Substitutions in a minibinder against holo-[acyl-carrier-protein] synthase

The target is holo-[acyl-carrier-protein] synthase from Bacillales: MIYGIGTDLVELKRFQSIDLQRFALRICTKEEIERLPHHPTRFLESLAGRFAAKEAFSKACGTGIGAKLGWLDIEILPNQDGKPVLQIAKQAKMRLFPGKEVHAHVSITHTESYAMAMVVLEEIHNHS

The starting binder is: MSLEELQRKLNERLKELEKELGVSIKAEVEFDGNYVLVFLNVKKGEESMMAALLVEYSEDVDKLVDDIVKAIREKIRAELQ

Predicted starting complex, target first:
């Protein structure tokens, strides 16, 4: 069952005016930072995409939101095929979805000017 | 201008904005060169959002607070209706 859906669209140029390394430290986990591309253009694009994905996740939480959600509670790392996988910190998951099993799905894309993310939250009812 | 002074003045103004829009707002500000980063959590009924906003720095703290409040109001109205 779909628990919630969120989307977010951000302009890449807004990131050109700030200290991206400091911003990355503010919104990304240590593991996420280690996997950011080293090339400056790719770094900016990847960081903007992760930012959009975390904003999209916050909107997807909908009726489940009764607790504080932080940027570092959301971690997006590539799987073995390089596709982004969104994980929620255990304690945040218990606050956001008490008594529920919720899986997050994320897709991230960008153009020359924008990054976009979509997050779908799936509630699992069948445990066997 | 200190970050603590900016944060305190912003929090005072956000109480009025919460009443105006029927929302709960938490905003944390950080300086970044010519900009202020505003990290925002908002709840309105069963809707919520987490966002970050970019506002131009001003040495005039009252103008800066006005600009931040305006940016937050616009963001909430665009996203949470």
């Amino acid at each position: 069952m779909i628990y919630g859906i969120g989307t977010d669209l951000v302009e890449l140029k807004r990131f050109q005016s700030i200290d991206l390394q400091r911003f990355a430290l503010r919104i990304c986990t240590k593991e996420e930072i280690e996997r950011l591309p080293h090339h400056p253009t790719r770094f900016l694009e990847s960081l903007a995409g992760r930012f959009a994905a975390k904003e999209a996740f916050s909107k997807a939480c909908g009726t489940g939101i009764g607790a504080k959600l932080g940027w570092l509670d959301i971690e997006i790392l590539p799987n073995q095929d390089g596709k982004p996988v969104l994980q929620i910190a255990k304690q945040a998951k218990m606050r956001l979805f008490p008594g529920k099993e919720v899986h997050a799905h994320v897709s991230i894309t960008h153009t020359e000017s924008y990054a976009m993310a979509m997050v779908v939250l799936e509630e699992i009812h069948n445990h066997s | 201008m200190s970050l603590e002074e900016l944060q305190r003045k912003l929090n005072e103004r956000l109480k009025e904005l919460e009443k105006e829009l029927g929302v709960s707002i938490k905003a944390e500000v950080e300086f970044d060169g010519n900009y202020v980063l505003v990290f925002l959590n908002v709840k309105k009924g069963e809707e919520s959002m987490m966002a970050a906003l970019l506002v131009e720095y001003s040495e005039d703290v009252d103008k800066l607070v006005d600009d931040i409040v305006k940016a937050i109001r616009e963001k909430i109205r665009a996203e949470l209706q």

All structures and binding effects here come from computation, not measurement.

The binder's L53, on its third strand, only grazes the target's R14. Does L53→V disrupt the association? Yes, predicted association is severely disrupted, and the starting design remains the incumbent. Valine grazes R14 too, so the contacts do not explain the loss.

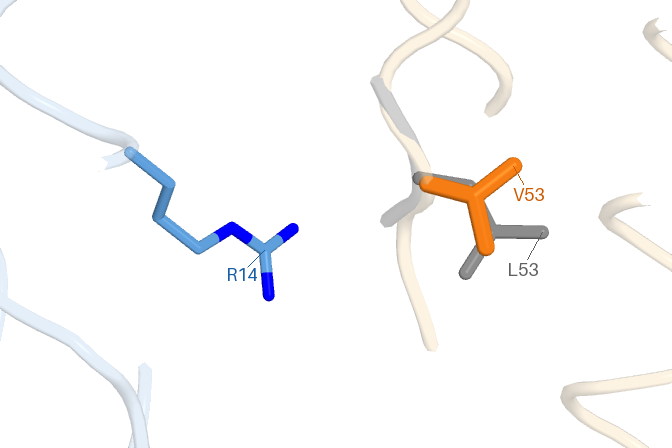
L53→V beside the target's R14, with the old side chain gray, the new one orange and target residues blue. The close-ups each come from a single predicted structure, whose polar contacts are dashed; the text counts only contacts that most of the models share.

The binder's F31 hydrogen-bonds through its backbone to the target's R22. Its Y35 rests on target S17, its F39 on target F23, R26 and W71, and its E46 touches target T63 and shares a backbone hydrogen bond with it. Could F31→W/Y35→T/F39→I/E46→T give a tighter hold? No, the predicted hold is far looser. The variant cannot be placed reliably on the target. Removing the rings at 35 and 39 may cost packing, but no single substitution can be blamed.

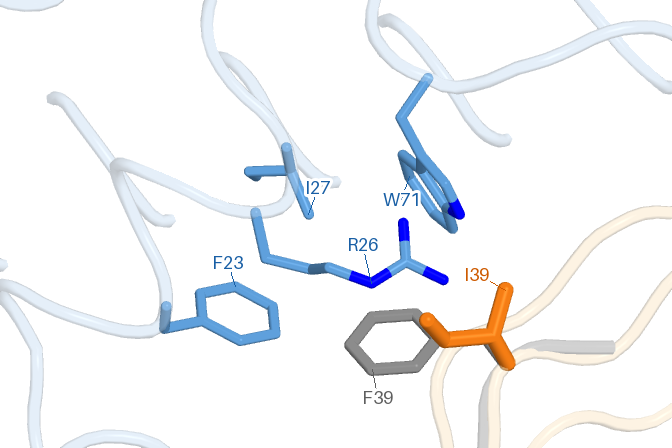
F39→I, overlaid on the earlier pose, with the target's F23, R26, I27 and W71.

On the first strand, the binder's D32 lies against the target's I18 and hydrogen-bonds to the backbone of target D19. Does D32→T weaken or strengthen the association? It greatly weakens it in the prediction, leaving no dependable binding geometry. Short, branched threonine may neither keep that bond nor offer enough surface to compensate.

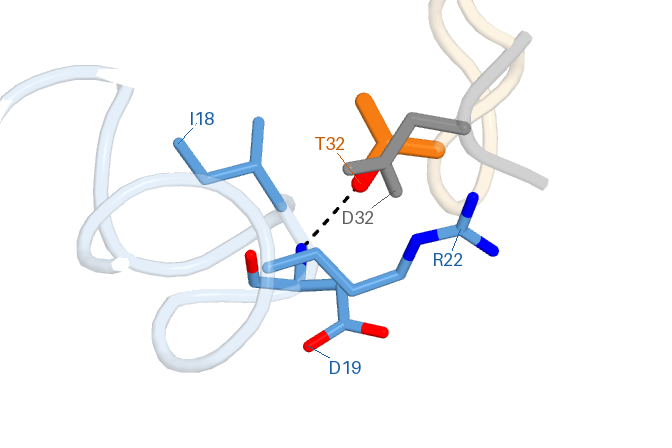
D32→T with the target's I18, D19 and R22.

The binder's K43, on the second strand, leans on I65 in a target loop. Is K43→E affinity-enhancing, affinity-reducing or affinity-neutral? It is predicted to be affinity-enhancing, and this variant becomes the incumbent. E43 hydrogen-bonds to the backbone of the target's G64, I65 and G66 and touches G66, while binder N41 gains a bond to the G66 backbone. This glycine-rich loop probably exposes amide NH groups, which a carboxylate can accept bonds from and lysine cannot.

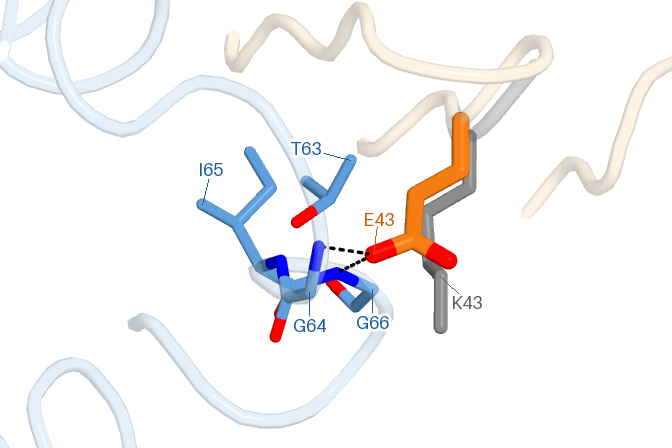
K43→E with the target's T63, G64, I65 and G66.

The binder's L37 touches the target's I18, and its E43 grips the loop just described. Its A51 brushes target E55 and W71, while its A52 sits on target F51 and uses its backbone to hydrogen-bond to target R14 and E55. Does L37→F/E43→I/A51→G/A52→V strengthen the binder's hold? No, predicted binding gets much weaker, with no trustworthy arrangement of the complex. Isoleucine cannot make the glutamate's side-chain bonds and valine may crowd position 52, though these effects are not separated.

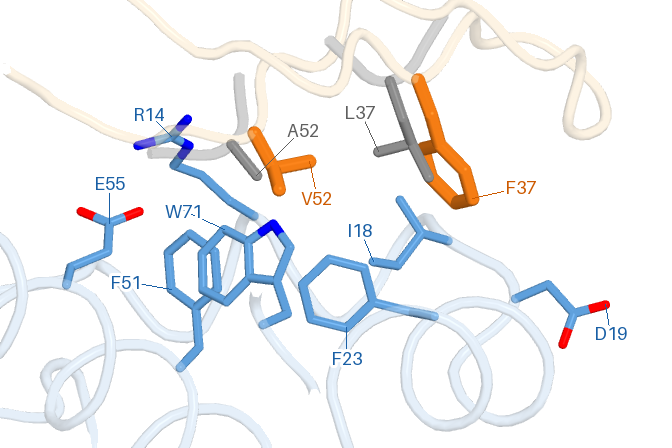
A52→V and L37→F with the target's R14, I18, D19, F23, F51, E55 and W71.

The binder's E30 forms a salt bridge with the target's R26, while its D32, F39 and A52 make the contacts given above. Does E30→A/D32→A/F39→V/A52→V disrupt the association? Yes, modelled association is badly disrupted, and the binder's placement becomes uncertain. Losing two carboxylates and an aromatic ring together plausibly removes too much support.

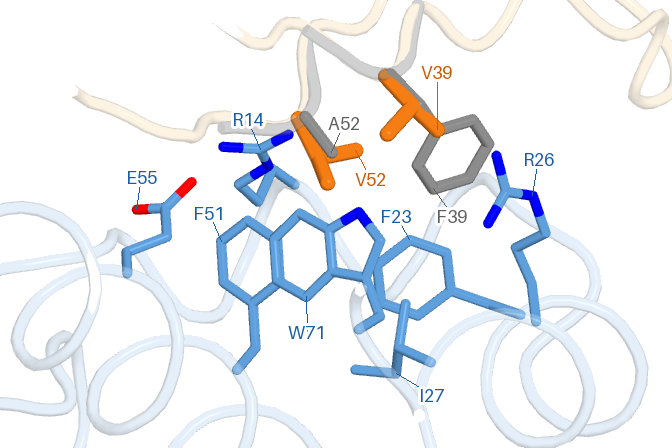
A52→V and F39→V, overlaid on the earlier pose, with the target's R14, F23, R26, I27, F51, E55 and W71.

The binder's D32 meets target I18 and D19, its E43 and E46 hold the target loop from T63 to G66, and its A51 skims target E55 and W71. Could D32→N/E43→W/E46→T/A51→I tighten the hold? No, a far looser hold is expected, and no convincing complex emerges. Losing the carboxylate at 43 is again a suspect, but it is not tested alone.

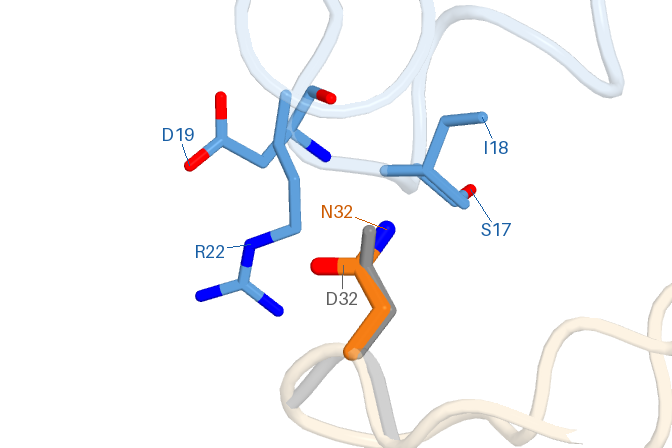
D32→N, overlaid on the earlier pose, with the target's S17, I18, D19 and R22.

The binder's K26, on the first strand, touches the target's A67. Does K26→V weaken or strengthen the association? It does neither appreciably in the prediction, so the incumbent stays. Valine also touches A67, suggesting that this small nonpolar contact has no need of lysine's charge.

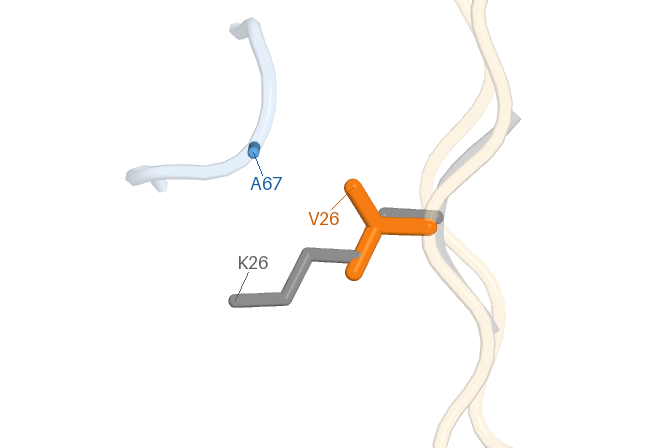
K26→V beside the target's A67.

The binder's loop residue E46 rests on the target's T63, with a hydrogen bond between their backbones. How should E46→F be categorised: affinity-enhancing, affinity-reducing or affinity-neutral? It is computed to be roughly affinity-neutral and is not kept. Phenylalanine still rests on T63 but loses the hydrogen bond, while binder N41 gains contact with target I65. These changes may offset each other, or both may matter little.

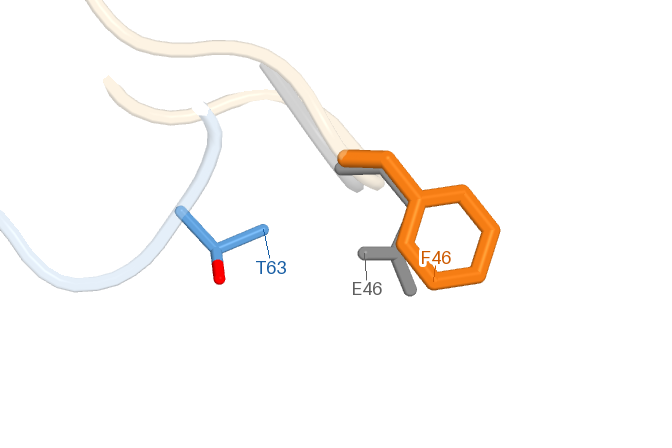
E46→F beside the target's T63.

The binder's M50, on the third strand, nestles among the target's K54, S58, L69, G70 and W71, and its backbone hydrogen-bonds to S58. Does M50→P strengthen the hold? No, predicted binding falls sharply, and the binder finds no reliable position. Proline lacks both methionine's reach and a backbone NH, so it probably leaves this pocket unfilled and distorts the strand.

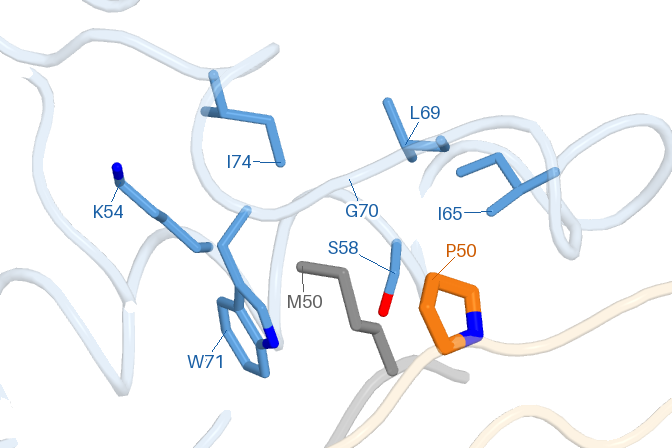
M50→P with the target's K54, S58, I65, L69, G70, W71 and I74.

The binder's F39, on the second strand, lies against the target's F23, R26 and W71. Does F39→L disrupt the association? Yes, predicted association is heavily disrupted, with the docking left in doubt. Hydrophobicity alone seems insufficient: a flat ring probably suits these aromatic and arginine neighbours better than leucine does. This also fits the losses in the variants carrying isoleucine or valine here.

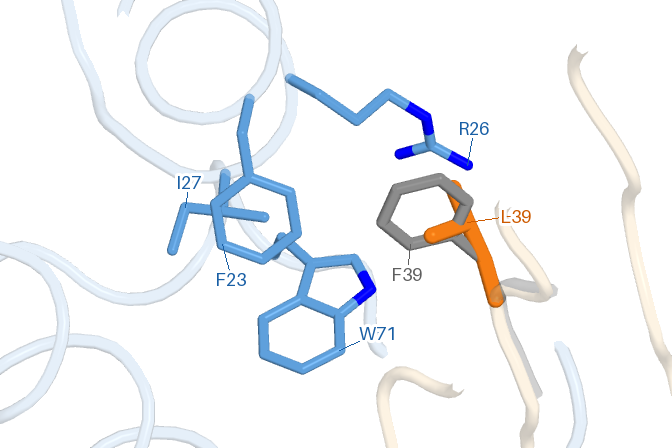
F39→L, overlaid on the earlier pose, with the target's F23, R26, I27 and W71.

The binder's L54, on the third strand, contacts the target's I18. Could L54→I give a tighter hold? Yes, the predicted hold is tighter, and this variant is the new incumbent. Isoleucine keeps the I18 contact and also reaches target R14. Its shape may fit this spot better, and its branching near the backbone generally suits a strand.

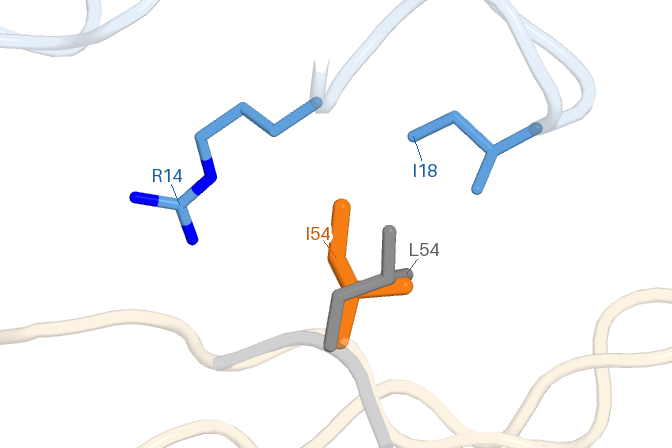
L54→I with the target's R14 and I18.

The binder's M49, also on the third strand, lies along the target's K59. Does M49→L weaken or strengthen the association? It weakens it in the model, and the incumbent stands. Leucine still touches K59, and binder N41 gains contact with target G66, so the contacts offer no clear explanation.

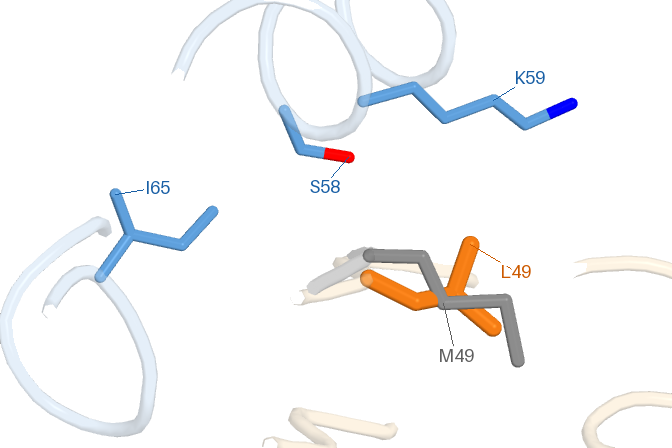
M49→L with the target's S58, K59 and I65.

With the binder's M49 still against the target's K59, is M49→Q affinity-enhancing, affinity-reducing or affinity-neutral? It is predicted to be strongly affinity-reducing. Glutamine preserves the contact, but its polar amide may be a poor partner for the hydrocarbon stretch of the lysine.

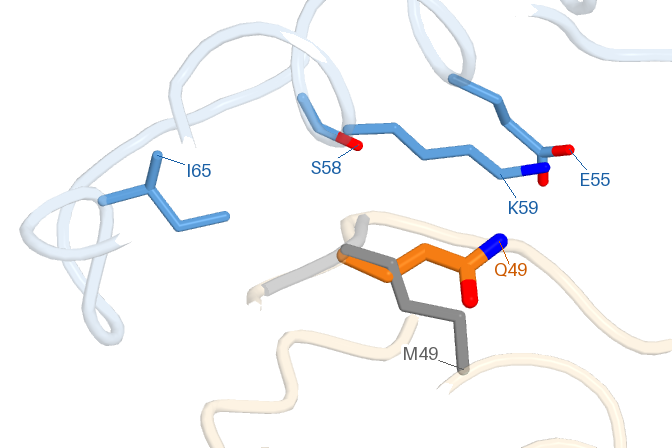
M49→Q with the target's E55, S58, K59 and I65.

In the incumbent, D32 contacts target I18 and D19 and also forms a salt bridge with target R22. The binder's Y35 covers target S17 and I18, its E47 grazes target G62, and its M49 touches target K59. Does D32→W/Y35→E/E47→G/M49→L strengthen the hold? Yes, predicted binding strengthens, and all four substitutions pass into the incumbent. W32 gives up aspartate's polar bonds but spreads over the target's I18, R22 and F23. E35 keeps tyrosine's contacts and adds a hydrogen bond to S17, G47 brushes target G62 and T63, and L49 stays on K59.

Elsewhere, binder L37 shifts from target I18 to F23 and binder K75 gains a salt bridge with target E55, while binder E46 loses its backbone bond to T63 and binder I54 its contact with R14. Tryptophan's broad surface is a plausible contributor, but the credit belongs to the group. Since M49→L was unfavorable alone, the others may outweigh it or change its surroundings.

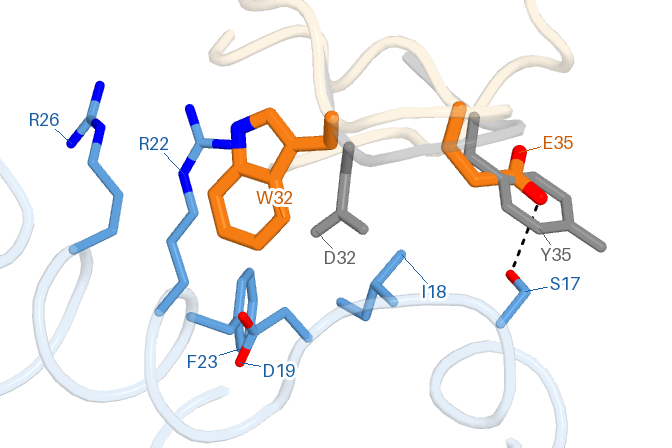
D32→W and Y35→E with the target's S17, I18, D19, R22, F23 and R26.

The binder's L49 now rests on the target's K59. Does L49→H disrupt the association? Yes, predicted association is greatly disrupted, and the substitution is dropped. Histidine still touches K59, and binder M50 and I54 gain contacts with target S58 and R14, respectively. However, binder N41 loses its bond to target G66, and binder E43 lets go of target G64. As with glutamine, a polar side chain seems unwelcome here, and this one may also unsettle the grip on the loop.

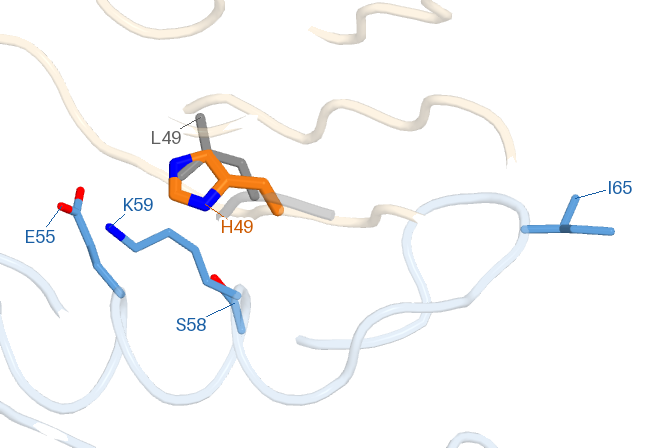
L49→H with the target's E55, S58, K59 and I65.

The best design overall carries D32→W/Y35→E/K43→E/E47→G/M49→L/L54→I. It is predicted to bind far better than the start, with a confidently modelled interface.

Its sequence is: MSLEELQRKLNERLKELEKELGVSIKAEVEFWGNEVLVFLNVEKGEGSLMAALIVEYSEDVDKLVDDIVKAIREKIRAELQ

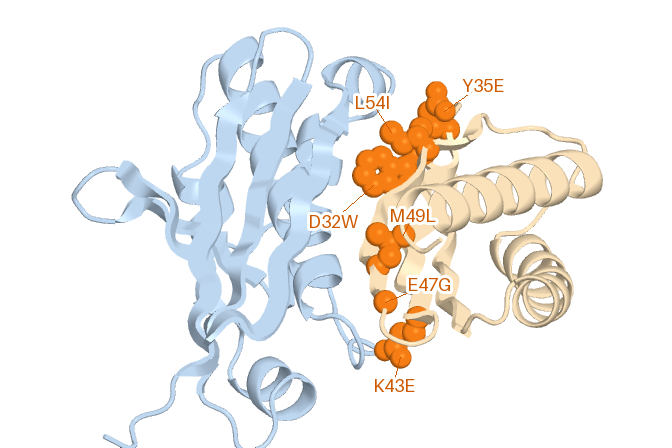
The final complex, with the target pale blue, the binder pale orange and side chains that differ from the start as orange spheres.

The predictions favor a binder whose strands present an aromatic F39 to the target's F23, R26 and W71, and a long, flexible M50 to the pocket by target L69 and W71. They favor a carboxylate at binder position 43, alongside N41, facing the backbone of the target's G64 to G66 loop. Near target I18, they prefer isoleucine at binder position 54 and support W32 with E35, though that pair is tested only within a larger group.

The best design also keeps its small A52 against target F51, and salt bridges from its E28 and E30 to target R26, its K75 to target E55 and its E79 to target K59; none of these is tested alone. Binder positions 26 and 46 appear tolerant, while 49 does best with a nonpolar side chain. The predictions argue against aliphatic replacements for the binder's F39, proline at 50, glutamine or histidine at 49, threonine at 32 and valine at 53, even though that last position hardly meets the target.